# Side-chain substitutions in a minibinder against a Caenorhabditis protein

A tyrosine in one of the target's helices stands out at this site, offering a broad aromatic face among aliphatic and small polar neighbors. The target is a T20D4.11-like domain-containing protein from Caenorhabditis, possibly a single domain of it, and the binder is a 68-residue minibinder with two helices at the interface. All structures and binding changes described here are computational predictions, not experimental observations.

Target sequence: MLQFLFLLCSFTLFNISNTASVDSSASGVLCSVSVGRDELKCYMRLLEMTQTTVTTDWKSRSEVEEFRTSCDHIRDCYESMKCRKNDTDILQARKSTKGYCDRMLFMSDNFPDCIQKLNNKNSQCWQKYIPVPGYSCTDIFGAKDCVKSDVEKVCGKSEWVRFRDGMIAQQKSAHPECSFAEFESL

Starting binder sequence: MFFKFFVLYNLYQLLKNFLKRLEKKVKKNGDDDDDDEELKKILKKLLKVYQKIKKQFIAFLFYYKFNN

Here is the predicted structure of the unmutated complex.
């Protein structure tokens, strides 16, 4: 693992040439080869982040900070791209990665205490709550929105609003065919 | 339990979306030289992670559903 990551870093440093030098608004002429290599660097950072995610102990502050660093590295990689920075696929990759990192860090930074309290209360609603939508665009907060009641009662309204918005963002990413408007003002 | 499930789901969705985009790039760049081969290597590694996460996620869904 460590030698593999070191080799990836060395490879990315070696492949740079001075042929790609100018602004991204003229990218079609100057960037055809550089665009591929810039993009590949960011995909390698993504791979590293996914491997970190698999091994992270989310209760450990130091391991969560390592994950935060891996998210920062991907963000910095996309920000450093010289070509294709504004292409639709690059913008969507940046948005997807940012959304993932924000959700993971938000839950890790803010909700461990709230979720522990919800687990301890162990309501029938919370026991059955799976934060995975089926292909139905309904019930994302349980039957009759019972998750709202649990989170508000146990953790407070401001925590509910943040939890609600984070979970809706997750569901919109997974199910773009759904409207979640009925949940956005809960 | 909630955190573990939340992590697996979010990583599964992220990888699924990226693999769809990378597969399209590989098909469009079918005759490219070294860049295409490097992209294929990255895709294979991401696919391995994806399959591992998918298996864990599906196993977790079965366990949770049957132990309710």
């Amino acid at each position: 693992m460590l030698q593999f990551l070191f080799l990836l870093c060395s490879f990315t440093l070696f492949n740079i040439s001075n042929t790609a030098s100018v602004d991204s608004s003229a990218s079609g002429v100057l960037c055809s080869v550089s665009v591929g290599r810039d993009e590949l660097k960011c995909y390698m950072r993504l791979l590293e982040m996914t491997q970190t995610t698999v091994t992270t102990d989310w209760k450990s502050r130091s391991e969560v900070e390592e994950f935060r660093t891996s998210c920062d590295h991907i963000r910095d990689c996309y920000e450093s791209m010289k070509c294709r920075k504004n292409d639709t696929d690059i913008l969507q990759a940046r948005k997807s990665t940012k959304g993932y990192c924000d959700r993971m860090l938000f839950m890790s930074d803010n909700f461990p205490d709230c979720i522990q309290k919800l687990n301890n209360k162990n309501s029938q609603c919370w026991q059955k709550y799976i934060p995975v939508p089926g292909y139905s665009c309904t019930d994302i907060f349980g039957a009759k929105d019972c998750v709202k009641s649990d989170v508000e009662k146990v953790c407070g309204k401001s925590e509910w609003v943040r939890f609600r918005d984070g979970m809706i963002a997750q569901q919109k990413s997974a199910h773009p065919e759904c409207s979640f408007a009925e949940f956005e003002s809960l | 339990m909630f955190f573990k499930f939340f992590v697996l789901y979010n990583l599964y969705q992220l990888l699924k979306n990226f693999l769809k985009r990378l597969e399209k790039k590989v098909k469009k760049n079918g005759d490219d030289d070294d860049d295409d081969e490097e992209l294929k290597k990255i895709l294979k590694k991401l696919l391995k992670v994806y399959q591992k996460i998918k298996k864990q996620f599906i196993a977790f869904l079965f366990y949770y559903k049957f132990n309710n």

That tyrosine, Tyr100, meets Asn10, Leu11 and Leu14 of the binder's first helix. The second helix runs past target Leu40, Tyr43 and Leu47. Each trial is compared with the parent sequence, the best design up to that point.

## 1. Leu11→Tyr and Leu39→Ile

With Leu11→Tyr and Leu39→Ile, the binder is predicted to bind far worse, and the parent sequence stays. Binder Leu11 lies against target Thr50, Thr53 and Tyr100, and binder Leu39 against target Leu40 and Tyr43. The variant cannot be placed reliably, so its contacts are unknown and neither substitution can be singled out.

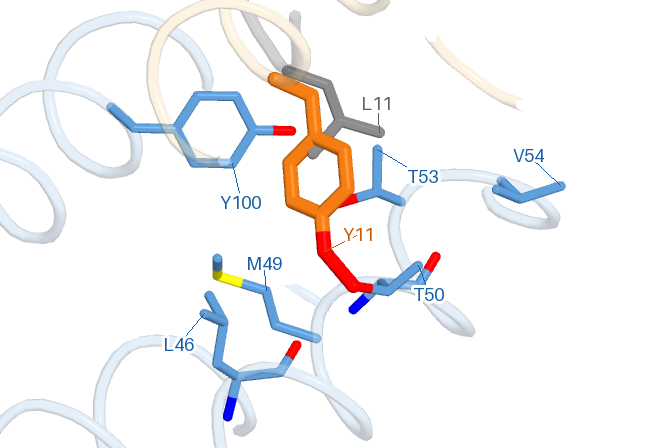
Leu11→Tyr near target Thr50, Thr53, Val54 and Tyr100, with the old side chain gray, the new one orange and target residues blue. The close-ups each come from a single predicted structure, whose polar contacts are dashed; the description keeps to bonds found in a majority of the models.

## 2. Leu11→Glu and Ile53→Phe

The pair Leu11→Glu and Ile53→Phe is computed to be strongly unfavorable and is discarded. Again, no dependable binding pose emerges. Glutamate may bury a charge beside target Tyr100, while phenylalanine may be too bulky where binder Ile53 meets target Val54.

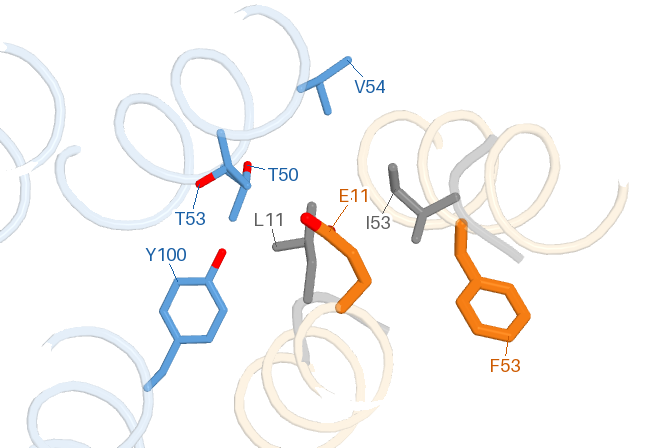
Leu11→Glu and Ile53→Phe, overlaid on the parent sequence's pose, with target Thr50, Thr53, Val54 and Tyr100.

## 3. Phe6→Tyr and Leu15→Ile

Combining Phe6→Tyr with Leu15→Ile leaves the ranking about level, so the parent sequence is retained. Binder Phe6 nestles among target Arg103, Met104, Met107, Met167 and Gln170. Tyrosine gives up Met167 but hydrogen-bonds to Gln170 and the Arg103 backbone, and isoleucine touches target Thr50 as leucine does. The new bonds may only repay the cost of burying a hydroxyl.

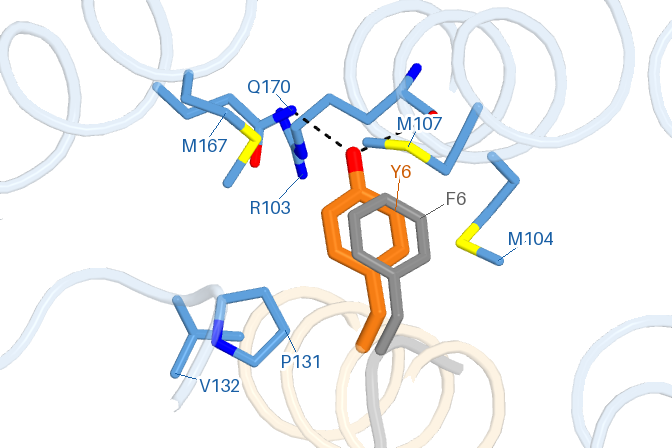
Phe6→Tyr among target Arg103, Met104, Met107, Met167 and Gln170.

## 4. Leu39→Met

On its own, Leu39→Met is expected to hurt binding and is not kept. Methionine reaches the same target residues as leucine, Leu40 and Tyr43, while distant binder Phe3 loses target Ile115. The local contacts do not explain the result, though a more flexible side chain may cost more to hold in place.

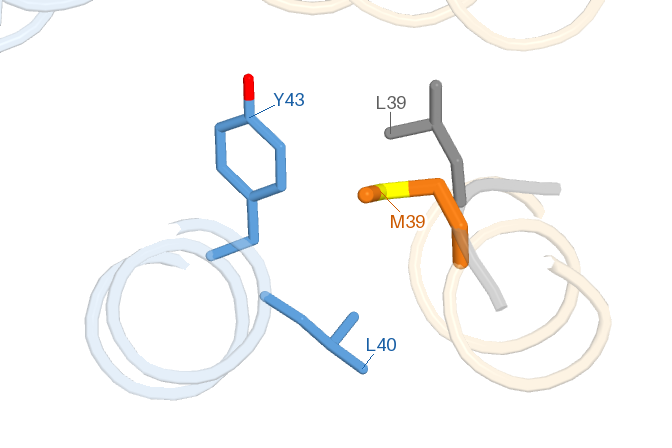
Leu39→Met beside target Leu40 and Tyr43.

## 5. Leu22→His and Ile53→Tyr

A binder carrying Leu22→His and Ile53→Tyr is far less likely to bind, by the model, and is set aside. Its position on the target is uncertain. Histidine makes the contact with target Tyr43 more polar, and tyrosine adds bulk beside target Val54. Both aromatics at binder position 53 accompany large predicted losses, but neither is tested alone.

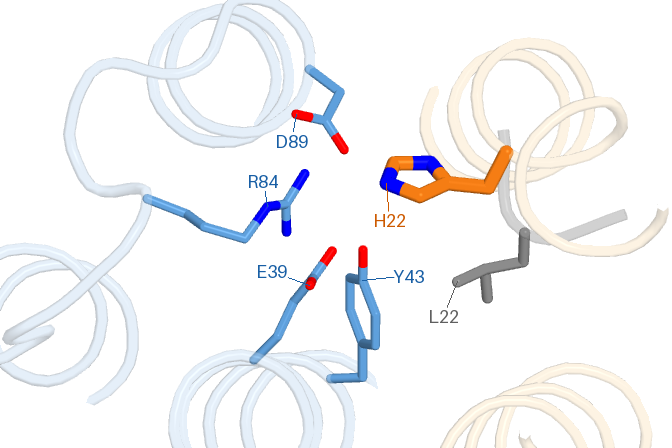
Leu22→His, overlaid on the parent sequence's pose, near target Glu39, Tyr43, Arg84 and Asp89.

## 6. Leu11→Tyr and Asp35→Lys

Pairing Leu11→Tyr with Asp35→Lys ranks worse, leaving the parent sequence unchanged. Binder Tyr11 keeps leucine's partners, target Thr50, Thr53 and Tyr100, but binder Leu15 loses Thr50 and binder Ile53 loses target Val54. Lysine gives up aspartate's salt bridge with target Arg37 and rests on target Leu40. A poorly accommodated tyrosine, a positive charge near Arg37, or both could be responsible.

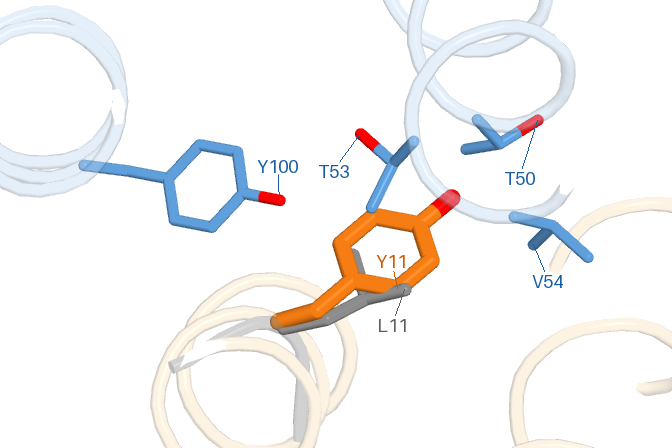
Leu11→Tyr with target Thr50, Thr53, Val54 and Tyr100.

## 7. Tyr9→Met and Lys25→Met

Together, Tyr9→Met and Lys25→Met are computed to be unfavorable, and both are dropped. At binder position 9, methionine keeps target Val132 but loses Pro133 and Gln170. At position 25, it touches target Glu39 and Tyr43 but cannot form lysine's salt bridges with Glu39 and Asp89. Binder Arg21 takes over the Glu39 pairing, apparently without making up for these losses.

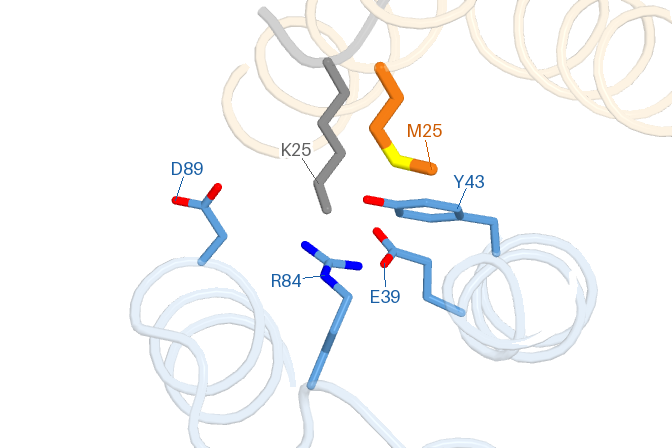
Lys25→Met near target Glu39, Tyr43, Arg84 and Asp89.

## 8. Phe18→Gln

The single substitution Phe18→Gln is predicted to bind better and enters the parent sequence. Phenylalanine contacts target Tyr43, Leu46 and Ala93. Glutamine keeps Leu46 and Ala93 and adds hydrogen bonds to target Thr97 and the Ala93 backbone, while binder Lys25 picks up Tyr43. The amide probably suits this partly polar spot because it satisfies groups that a phenyl ring cannot.

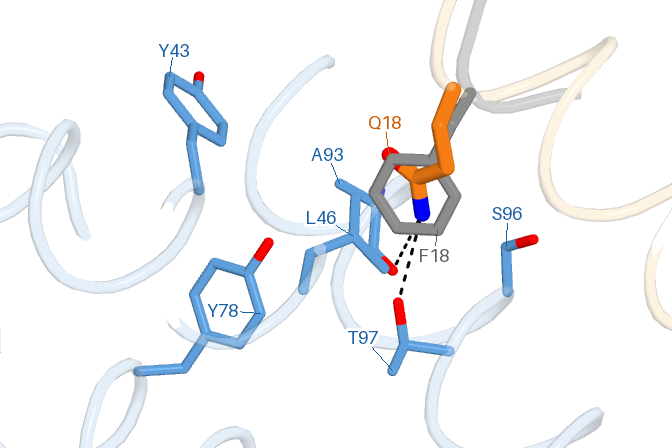
Phe18→Gln among target Tyr43, Leu46, Ala93, Ser96 and Thr97.

## 9. Leu14→Phe and Arg21→Leu

Introducing Leu14→Phe and Arg21→Leu is expected to help, and both are carried forward. Binder Leu14 reaches only target Ser96 and Tyr100, whereas phenylalanine also extends to Leu46, Met49, Thr50 and Thr97. Binder Leu21 keeps arginine's contact with target Ala93 and adds Gln92, and binder Gln18 gains a hydrogen bond to Ser96. Fuller packing beside Tyr100 is a plausible cause, although the two contributions cannot be separated.

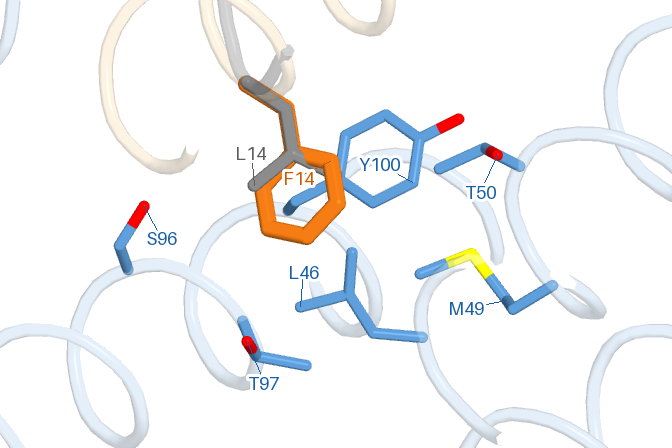
Leu14→Phe among target Leu46, Met49, Thr50, Ser96, Thr97 and Tyr100.

## 10. Asp35→Glu

For Asp35→Glu, predicted binding is essentially unchanged, and aspartate stays. In the current parent sequence, binder Asp35 touches target Leu40 and no longer pairs with Arg37. The longer glutamate restores that salt bridge and reaches target Val35, while binder Gln18 loses its bond to target Ser96. An ion pair at this edge may be worth little against competition from water.

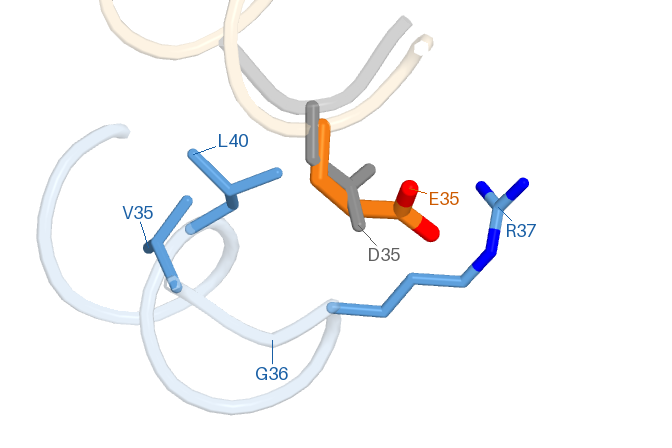
Asp35→Glu near target Val35, Arg37 and Leu40.

## 11. Leu46→Val

Binder substitution Leu46→Val ranks about the same and is not adopted. Leucine rests against target Leu46 and Leu47, whereas the shorter valine only grazes Leu47. Binder Leu11 and Phe14 lose target Thr50, though Leu11 gains target Val54. The position appears to tolerate a smaller side chain.

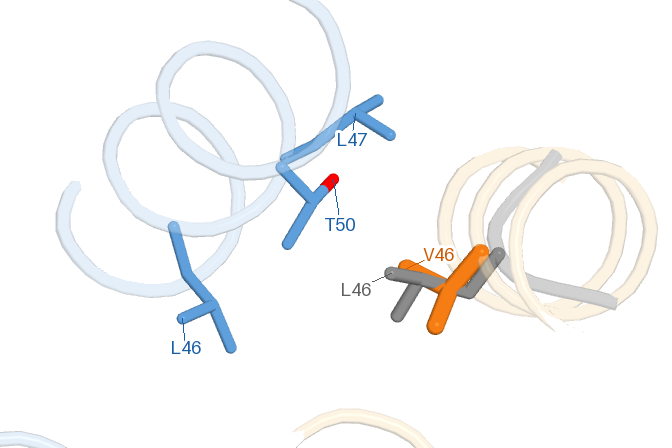
Binder Leu46→Val opposite target Leu46, Leu47 and Thr50.

## 12. Met1→Ile and Lys45→Tyr

The computed effect of Met1→Ile with Lys45→Tyr is roughly neutral, so neither is kept. Either residue at the binder's N-terminus only brushes target Asn119. Tyrosine retains lysine's contact with target Leu47 and adds Gln51. Meanwhile, contact with target Thr50 passes from the binder's first helix to its second, suggesting a trade with no net gain.

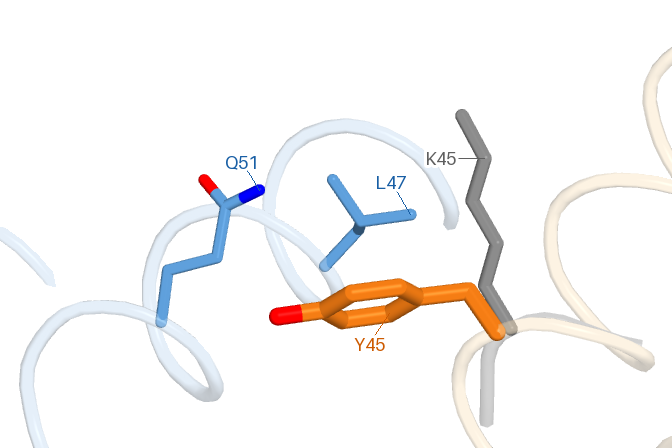
Lys45→Tyr beside target Leu47 and Gln51.

## 13. Leu15→Phe and Leu46→Tyr

With Leu15→Phe and Leu46→Tyr, the binder is about as likely to bind, by the model, and the parent sequence stands. Binder Phe15 extends beyond target Thr50 to Leu46 and Leu47. Binder Tyr46 keeps leucine's partners, touches target Tyr43 and hydrogen-bonds to its backbone. However, binder Phe14 loses Thr50 and binder Lys25 loses Tyr43, so the larger rings may simply displace existing contacts.

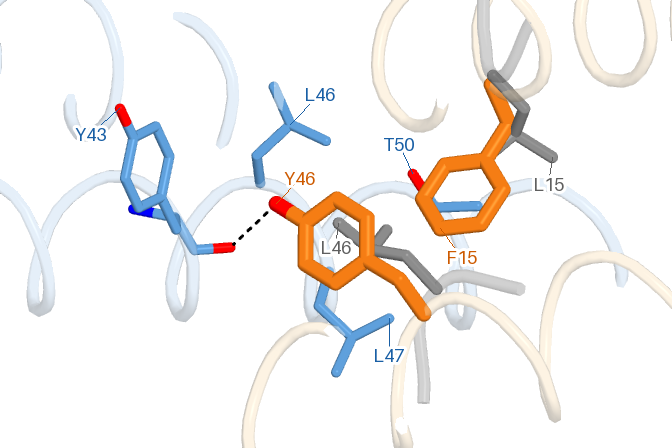
Binder Leu15→Phe and Leu46→Tyr with target Tyr43, Leu46, Leu47 and Thr50.

## 14. Phe6→Gln and Phe14→Gln

The combination of Phe6→Gln and Phe14→Gln ranks far worse and is rejected. Binder Gln6 hydrogen-bonds to target Gln170 but abandons the packing against Arg103, Met104 and Met107. Binder Gln14 bonds to target Ser96 and Thr97 and stays beside Tyr100, but loses Leu46, Met49 and Thr50. In contrast to position 18, hydrogen bonds seem unable to replace the buried nonpolar surface at one or both positions.

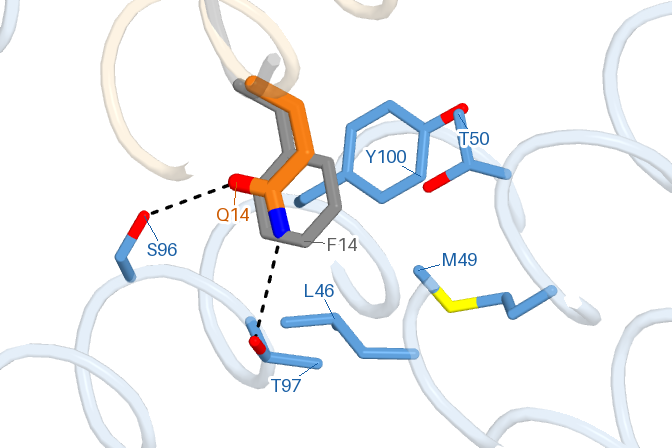
Phe14→Gln among target Leu46, Met49, Thr50, Ser96, Thr97 and Tyr100.

## 15. Leu11→Phe and Asp35→Asn

The pair Leu11→Phe and Asp35→Asn is computed to be favorable, and both join the parent sequence. Binder Phe11 keeps target Thr50, Thr53 and Tyr100 and adds Val54. Binder Asn35 stays against target Leu40 and gains a hydrogen bond to the backbone of target Val35. Phenylalanine may fill the space without the burden of tyrosine's hydroxyl, but position 11 is never varied alone, and asparagine may contribute too.

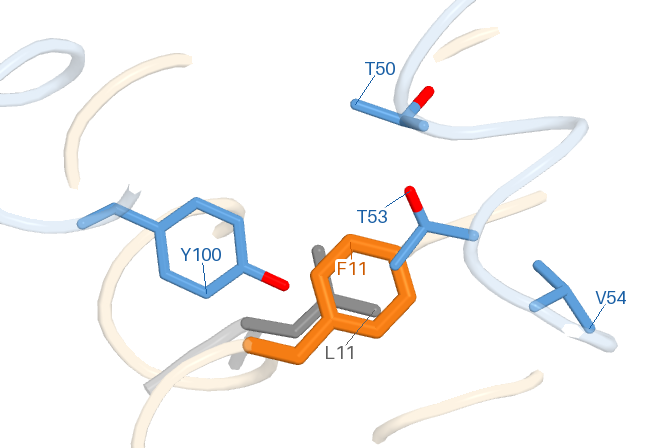
Leu11→Phe with target Thr50, Thr53, Val54 and Tyr100.

## The final design and what the target favors

The best design is that of trial 15, carrying Leu11→Phe, Leu14→Phe, Phe18→Gln, Arg21→Leu and Asp35→Asn. It is predicted to bind far better than the starting sequence, with a confidently modelled interface.

Final binder sequence: MFFKFFVLYNFYQFLKNQLKLLEKKVKKNGDDDDNDEELKKILKKLLKVYQKIKKQFIAFLFYYKFNN

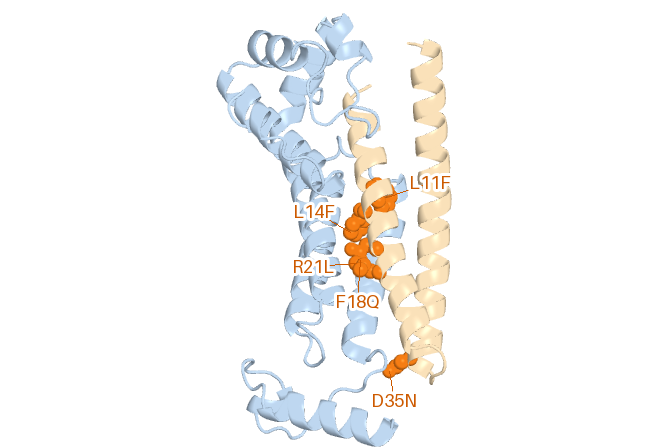
The final complex, with the target pale blue, the binder pale orange and side chains that differ from the start as orange spheres.

The predictions favor a first helix that presents aromatic rings at binder positions 11 and 14, against target Tyr100, and at position 6, against target Met104 and Met107. Binder Phe2, which fits among target Met107, Trp126 and Phe163, and Asn10, which hydrogen-bonds to target Arg103 and Gln170, also carry the modelled interface but are untested. Further along, the preference is for glutamine at 18, facing target Ala93, Ser96 and Thr97. Leucine at 21 and lysine at 25, near target Glu39 and Asp89, complete this stretch.

On the second helix, the predictions favor leucine at binder position 39 and accommodate a neutral amide at 35. Extra bulk at 15, 45 or 46 brings no computed gain. Methionine at 39 is disfavored on its own. Other choices to avoid, on evidence from pairs only, are glutamine at 6 and 14, glutamate or tyrosine at 11, methionine at 9 and 25, histidine at 22, lysine at 35, isoleucine at 39 and aromatics at 53.